Nanobody design against Rufibacter TonB

The starting design is a 123-residue nanobody that sits against a loop and the adjoining strand of protein TonB from Rufibacter, of which the sequence shown may be one domain. All structures and binding effects reported here, however plausible, are computed rather than measured.

Target sequence: MKLKNSLLAGLFALMTAGAFAFEAPRTVVQTGKLPVAEHYNGGQDSLVAHLQRSIQYPALAKRNRMQGQCIIGFTLQEDGAITNLKILKEVGGGTGQEALRVVQLLKFKAPGYSQQYSVPVNFKL

Starting nanobody: QVQLVESGGGLVQAGGSLRLSCTASGRTSGNYAMAWFRQAPGKERDRVSAITWSTGSAWYHDSVKGRFTISRDNAKNTVYLQMNSLKPEDTAVYYCAAIELRSFATTPPQRYWGQGTQVTVSS

Predicted complex (target, then binder):
């Protein structure tokens, strides 16, 4: 395992992402404002609508009536590419993987800088 | 806490060149992206180019790629926008911005804006 090299250069960002991702979900969930929405055409309303419109409720989650909010973390690159997607909060029954898929579909304007963000993906029956 | 002063704007004929400068002062110890935005009359403020202060990594909007070059001089706390092959469509007020970067953005990043410098490209 190459933890030391990854920890020093790449893992500083990864460790920071991991630490913030673990602790950040409550703040993102609570504010109602999504910092990444400034880079989305149509702003937060359009972003949230696209996420909700794109959800395909996993059969296992629907069968077991699993509901709640998944949180997906990612890096938005200078050119608007989404990289390093991670499930920060899981509801279960395949909802985390579905949330990853839905976030991957988003298309952001290029911010011109690299920054880590998170978005909630709500699963309601 | 960060003050930005732009300079270098003016009137130029199409095909001409201008070099904009933006000097930062105040508290500059954070991790920043320096960016140029522009706003034409009646339009939204658009992104033009950005450079990450610490790495020199640069980004360009497609409308200016190959014509504009962003650069930095860390010793002078200054970023430059070299604008070549200017078109009338480049006419706008150009704003310098400093965008404080964070490891994980839970709120919109702190931004600092200059007062702007006018660029007018005549046909």
């Amino acid at each position: 395992m190459k933890l030391k090299n990854s920890l020093l250069a790449g893992l500083f960002a990864l460790m920071t992402a991991g630490a913030f991702a673990f602790e950040a979900p409550r703040t993102v969930v609570q504010t109602g404002k999504l910092p990444v929405a400034e880079h989305y055409n149509g702003g937060q309303d359009s972003l949230v609508a696209h996420l909700q419109r794109s959800i395909q409720y996993p059969a296992l989650a629907k069968r077991n009536r699993m509901q709640g909010q998944c949180i997906i973390g990612f890096t938005l690159q200078e050119d608007g590419a989404i990289t390093n997607l991670k499930i920060l909060k899981e509801v279960g029954g395949g909802t985390g993987q579905e949330a990853l898929r839905v976030v991957q579909l988003l298309k952001f304007k290029a911010p011109g800088y690299s920054q880590q963000y998170s978005v909630p993906v709500n699963f309601k029956l | 806490q960060v003050q930005l002063v732009e300079s270098g704007g003016g009137l130029v004929q199409a095909g001409g060149s201008l070099r904009l400068s933006c000097t930062a002062s105040g508290r500059t110890s954070g991790n920043y992206a320096m960016a140029w935005f522009r706003q034409a009359p009646g339009k939204e403020r658009d992104r033009v180019s950005a450079i990450t202060w610490s790495t020199g990594s640069a980004w360009y909007h497609d409308s200016v790629k190959g014509r504009f070059t962003i650069s930095r001089d860390n010793a002078k706390n200054t970023v430059y926008l070299q604008m070549n092959s200017l078109k009338p469509e480049d006419t706008a007020v150009y704003y310098c911005a400093a965008i404080e970067l964070r490891s994980f953005a839970t709120t919109p990043p702190q931004r600092y804006w200059g007062q702007g410098t006018q660029v007018t490209v005549s046909s």

Numbering is sequential along each chain and follows no antibody scheme. The binder's A33 (CDR1), I99 and L101 (CDR3) surround target Y113, while CDR2 covers target E78, A110 and G112. CDR3 residues 102 to 105 follow the target strand from Q115 to S118. On a target helix, E38 forms a salt bridge with binder R111, and H39 a hydrogen bond with framework R47. Each step alters the best design so far, called the template.

Step 1. L101A and S103V change two CDR3 residues: L101 rests against target Y113, and S103 only grazes target Q115 and Q116. The variant ranks worse and has no reliable modelled pose. Trimming leucine to a methyl group plausibly removes cover from the tyrosine ring, although the two changes cannot be separated.

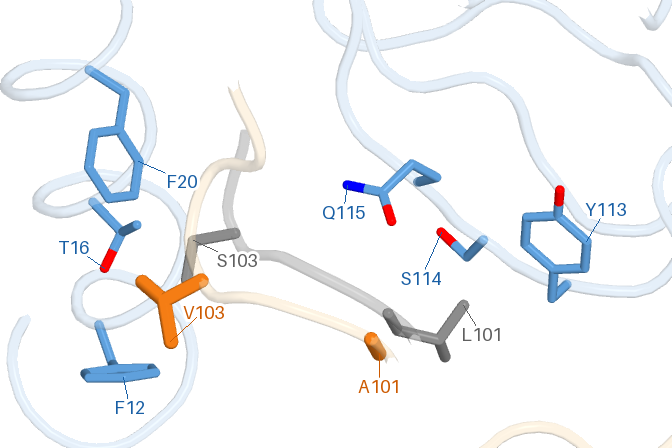
L101A and S103V near target Y113, S114 and Q115, with the variant laid onto the earlier pose; close-ups show old side chains in gray, new ones in orange and target residues in blue. Each close-up shows one of several predicted models, with close polar atoms joined by dashes; the discussion ignores those that don't recur across predictions.

Step 2. I99R replaces another CDR3 residue that lies against target Y113. Predicted binding is weaker, and the placement of the nanobody becomes uncertain. A long, charged side chain probably fits poorly where a compact hydrocarbon met the ring.

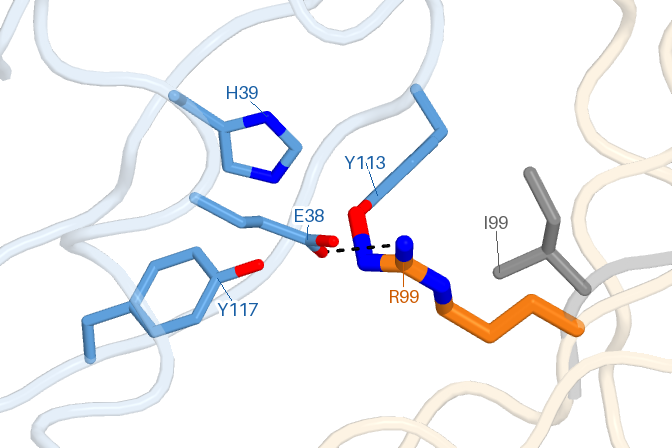
I99R with target E38, H39, Y113 and Y117.

Step 3. W59V shrinks the CDR2 tryptophan that covers target E78, A110 and G112, and R111Y replaces the CDR3 arginine paired with target E38. The pair ranks worse. With no dependable pose, the new contacts are unknown. Loss of the broad indole surface is one possible cause, but neither change is tested alone.

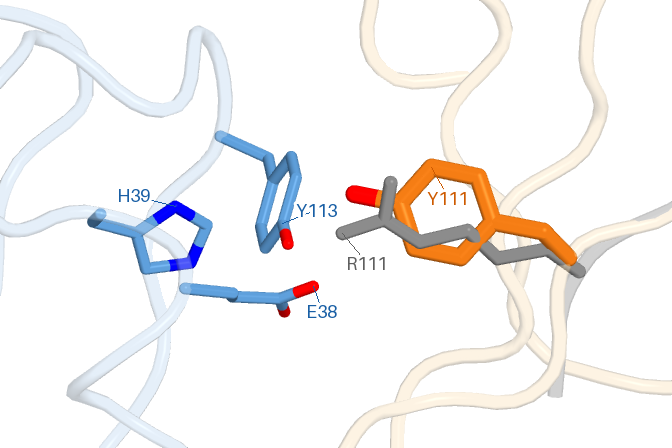
R111Y with target E38, H39 and Y113, the variant laid onto the earlier pose.

Step 4. A50T enlarges a CDR2 residue lying against target G112, and S103R lengthens the serine at the fringe of target Q115 and Q116. This design ranks better and becomes the template. T50 still meets G112, and R103 makes only glancing contact with the glutamines. The contacts therefore do not explain the gain or assign it to either change.

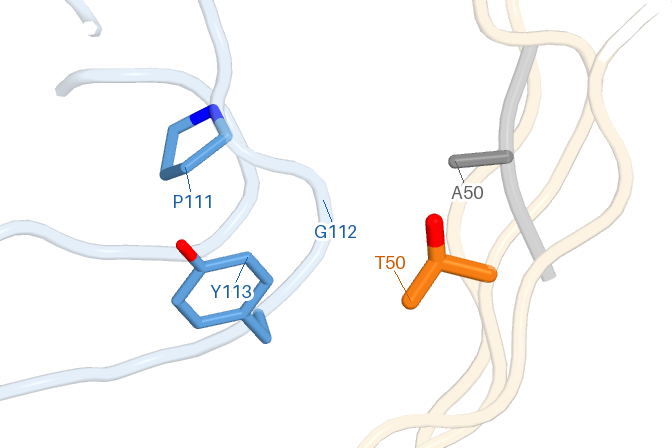
A50T with target P111, G112 and Y113.

Step 5. F104I removes a CDR3 ring that, in this template, touches target P25, T27, Q116, Y117 and S118. Predicted binding is about the same, and the template stays. Isoleucine keeps only Q116 and Y117, which suggests that nonpolar contact with these two provides much of what the phenylalanine contributes.

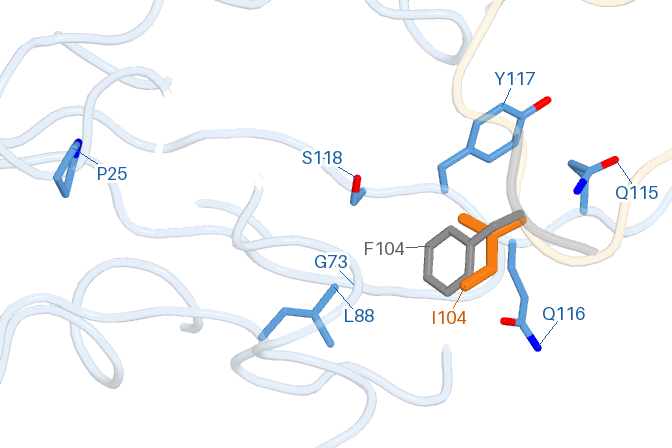
F104I with target P25, G73, L88 and Q115 to S118.

Step 6. P109L alters a CDR3 proline that only brushes target E38 and Y113. Predicted binding is far stronger, and L109 is carried forward. The leucine packs against target Y113 and Q115. Its longer reach probably fills space that proline left open, adding another nonpolar wall around the tyrosine.

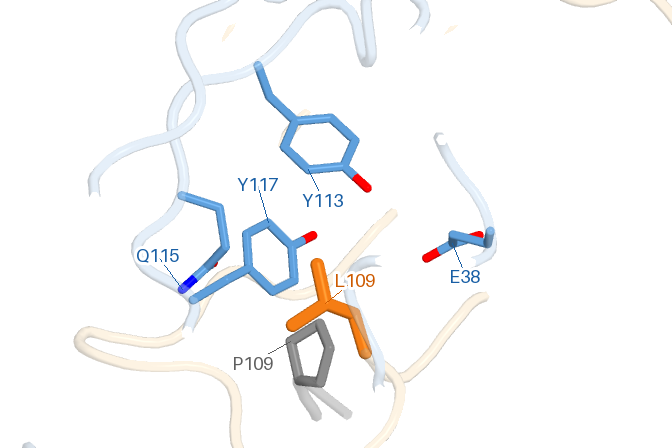
P109L with target E38, Y113, Q115 and Y117.

Step 7. L101F puts an aromatic ring in place of the binder leucine beside target Y113. The result ranks far worse. F101 still touches Y113, and binder F104 even gains contact with target L88, so no lost contact accounts for the drop. A rigid, flat ring may simply fit this space less well than leucine.

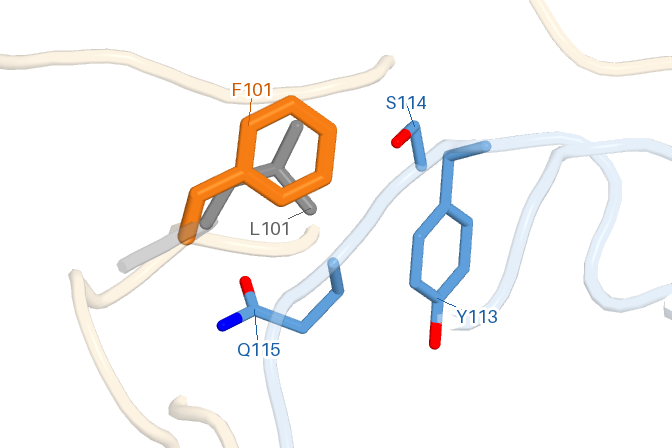
L101F with target Y113, S114 and Q115, the old binder laid onto the new pose.

Step 8. R102N changes a CDR3 residue whose backbone hydrogen-bonds to target Q115, and R111K changes the binder's salt-bridge partner for target E38. The ranking is essentially level, and neither change is kept. Both interactions survive, as expected when one uses the main chain and the other retains a positive charge.

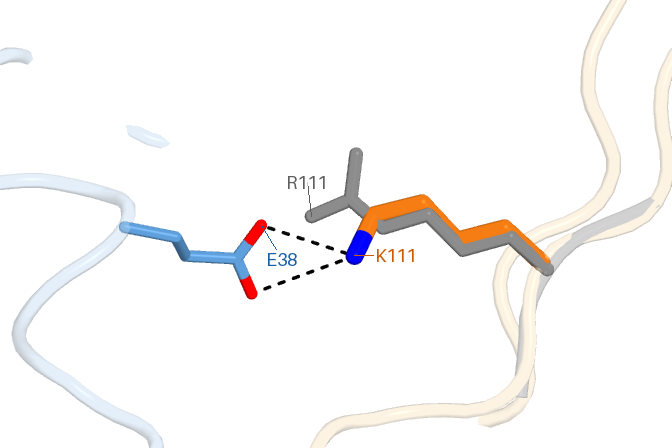
R111K with target E38, the old binder laid onto the new pose.

Step 9. F104Y adds a hydroxyl to the binder ring that now contacts target P25, Q116, Y117 and S118. Predicted binding is far weaker. Y104 keeps Q116 and Y117 but trades the other two for target G73 and L88. It gains no hydrogen bond, so the cost may come from pushing an unpaired hydroxyl toward a nonpolar patch.

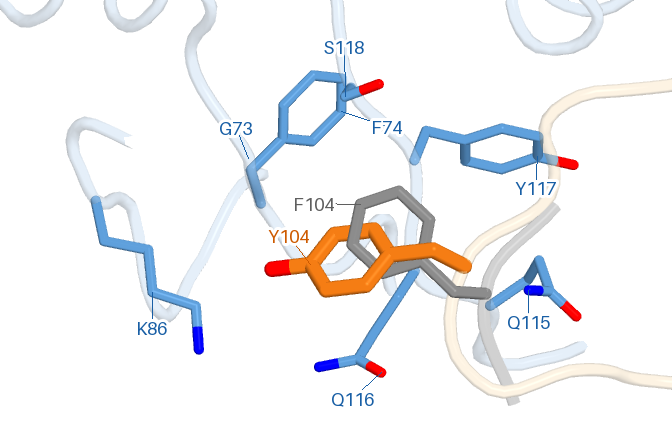
F104Y with target G73, F74 and Q115 to S118.

Step 10. R103K and T107P change CDR3 residues at the rim, where R103 skims target E23, Q115 and Q116, and T107 skims target P35. The variant ranks far worse. Both new residues remain peripheral, but binder P108 now meets target P35 and binder F104 loses target S118. A proline directly before P108 may distort the loop, though the lysine could also contribute.

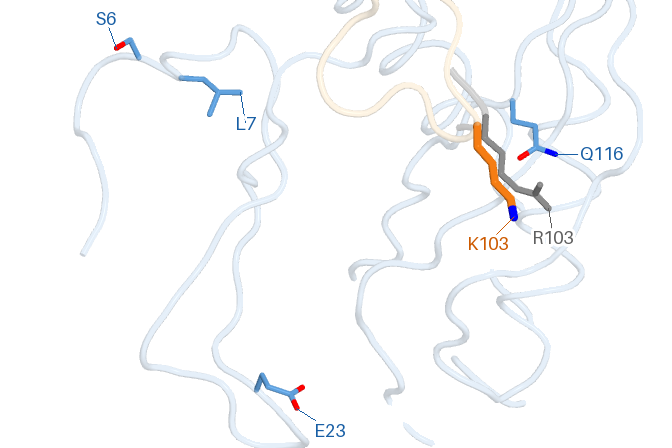
R103K with target S6, L7, E23 and Q116.

Step 11. L101V shortens the binder leucine that leans on target Y113. Predicted binding is much weaker. Valine still reaches the tyrosine, but the nanobody shifts on the target. With phenylalanine also disfavored, the site appears to select for leucine's length and shape, beyond hydrophobicity alone.

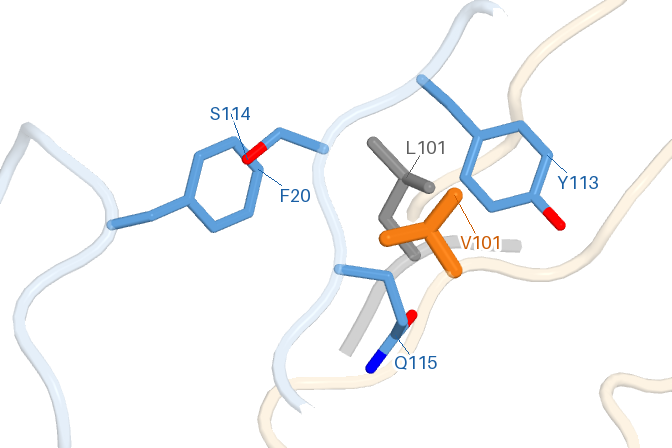
L101V with target F20, Y113, S114 and Q115.

Step 12. I99L and L101V together alter two binder residues in contact with target Y113. This combination ranks far worse than the template. Both replacements still touch the ring. Because L101V alone produces a large loss, the result shows only that I99L does not rescue it.

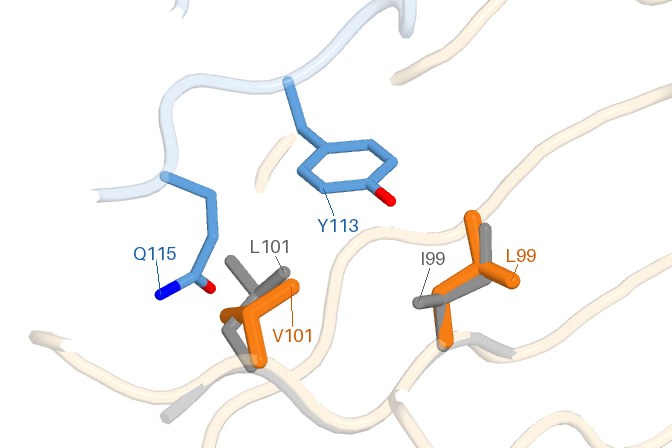
I99L and L101V with target Y113 and Q115, the old binder laid onto the new pose.

Step 13. W59R replaces the binder tryptophan over target E78, A110 and G112, while F104H replaces the binder ring against target P25 and Q116 to S118. Predicted binding is far weaker. The pose moves, R59 exchanges A110 for target D79, and H104 retains only Q116 and Y117. R59 forms no salt bridge despite its two acidic neighbors. Both sites probably prefer less polar side chains, but their shares of the loss are unresolved.

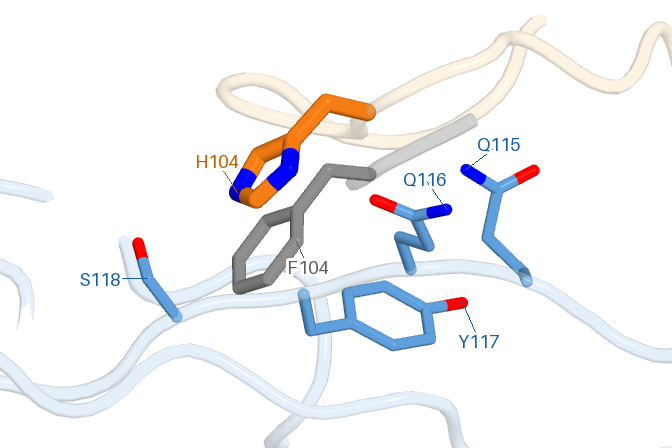
F104H with target Q115 to S118, the old binder laid onto the new pose.

Step 14. L101R introduces a charge beside target Y113, and R102Y changes the residue bonded through its backbone to target Q115. The design ranks worse. R101 lies against Y113 and hydrogen-bonds to the backbone of target S114, Y102 keeps the Q115 bond, and binder F104 picks up target L88. The added contacts may not repay the loss of leucine's fit, although an effect of Y102 cannot be excluded.

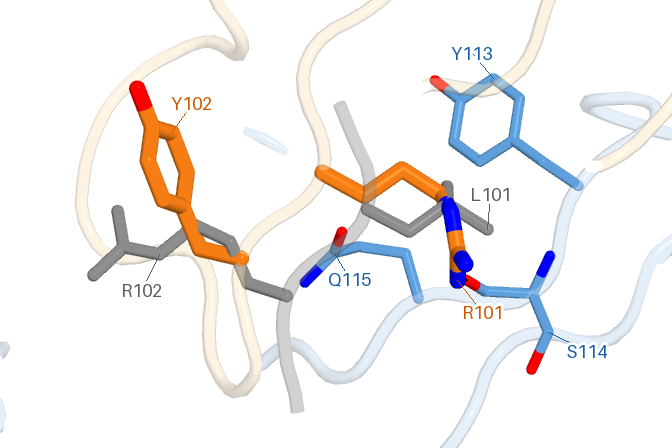
L101R and R102Y with target Y113, S114 and Q115.

Step 15. F104W enlarges the binder ring on target P25 and Q116 to S118, and R111Y removes the arginine that pairs with target E38. Predicted binding is stronger, and both changes enter the template. W104 spans target T27, G73, L88, Q116 and Y117, plausibly reaching the patch that tyrosine met without bringing a hydroxyl to it. Y111 packs against E38 and hydrogen-bonds to it, while framework R47 takes over the salt bridge. Neither change can be credited alone, but the tolerance of Y111 here points toward W59V as the liability in step 3.

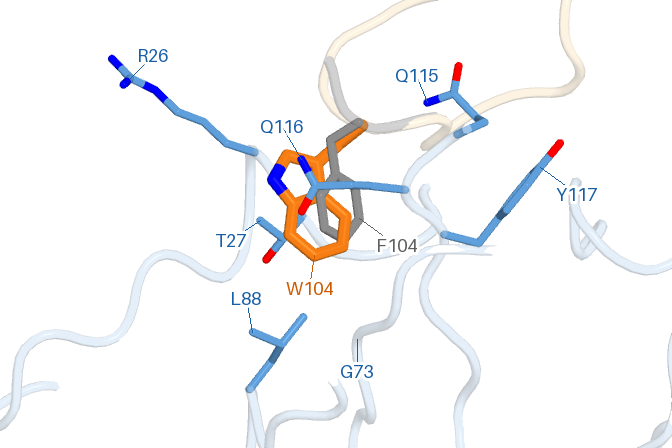
F104W with target T27, G73, L88, Q116 and Y117.

Step 16. L109V shortens the binder leucine that packs against target Y113 and Q115. The variant ranks far worse. Valine only grazes target E38, Y113 and Y117. Binder A33 also loses Y113, and binder R47 loses its salt bridge to E38. Like proline, valine seems too short to fill this space, and the neighboring contacts appear to loosen with it.

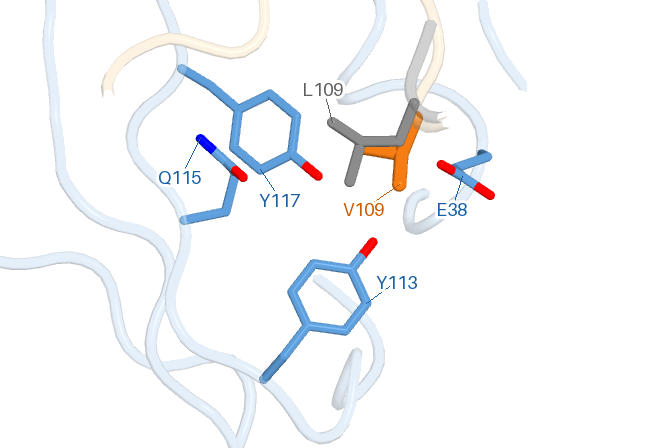
L109V with target E38, Y113, Q115 and Y117.

Step 17. A58R changes a CDR2 residue with no consistent target contact, and T106W enlarges a CDR3 residue resting on target T27. The design ranks better, and both changes are kept. The pose shifts, with W106 lying against target L88 and S118 while R58 still makes no stable contact. Added nonpolar burial by the indole is the more visible explanation, but an indirect effect of R58 remains possible.

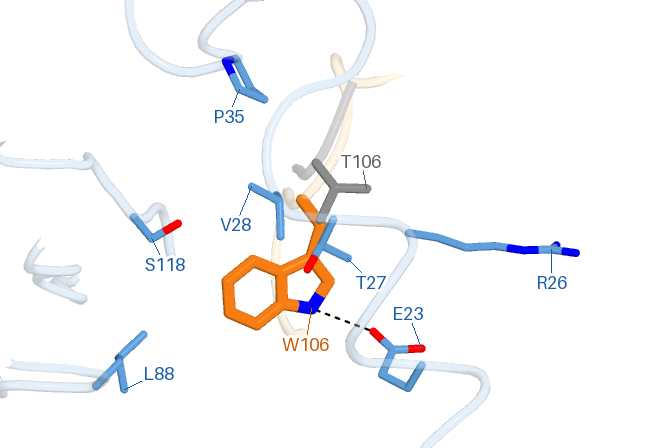
T106W with target T27, V28, P35, L88 and S118.

The design from step 17 is the best overall. It ranks far better than the start and has a confidently predicted interface, carrying A50T, A58R, S103R, F104W, T106W, P109L and R111Y.

Final nanobody: QVQLVESGGGLVQAGGSLRLSCTASGRTSGNYAMAWFRQAPGKERDRVSTITWSTGSRWYHDSVKGRFTISRDNAKNTVYLQMNSLKPEDTAVYYCAAIELRRWAWTPLQYYWGQGTQVTVSS

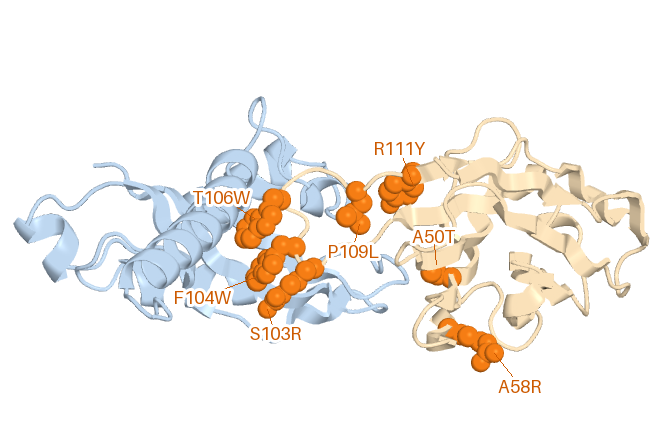
The final complex, with the target in pale blue, the binder in pale orange and side chains that differ from the start as orange spheres.

The predictions favor a close nonpolar enclosure of target Y113 by binder A33, I99, L101 and L109. The clearest evidence is for leucine at 109, where proline and valine rank far worse, and at 101, where valine and phenylalanine do. Arginine at 99 is also disfavored.

Along the target strand, the favored designs keep main-chain hydrogen bonds from binder 102 to target Q115 and from binder 103 and 105 to target Q116. Position 104 suits a largely nonpolar side chain: isoleucine matches phenylalanine, whereas tyrosine is best avoided. Tryptophans at 104 and 106 cover target L88 and its surroundings, though each arrives with a second change. The variants with histidine at 104 or proline at 107 rank far worse, with the same caveat.

On the other side of the site, the predictions favor retaining binder W59 over target E78, A110 and G112, with binder T50 and S57 alongside. Target E38 keeps a positive partner in every template, supplied by binder position 111 or by R47 when tyrosine occupies 111. Throughout, extra contacts alone do not ensure stronger predicted binding, and the side chains that fare best appear to match the length and shape of the space available.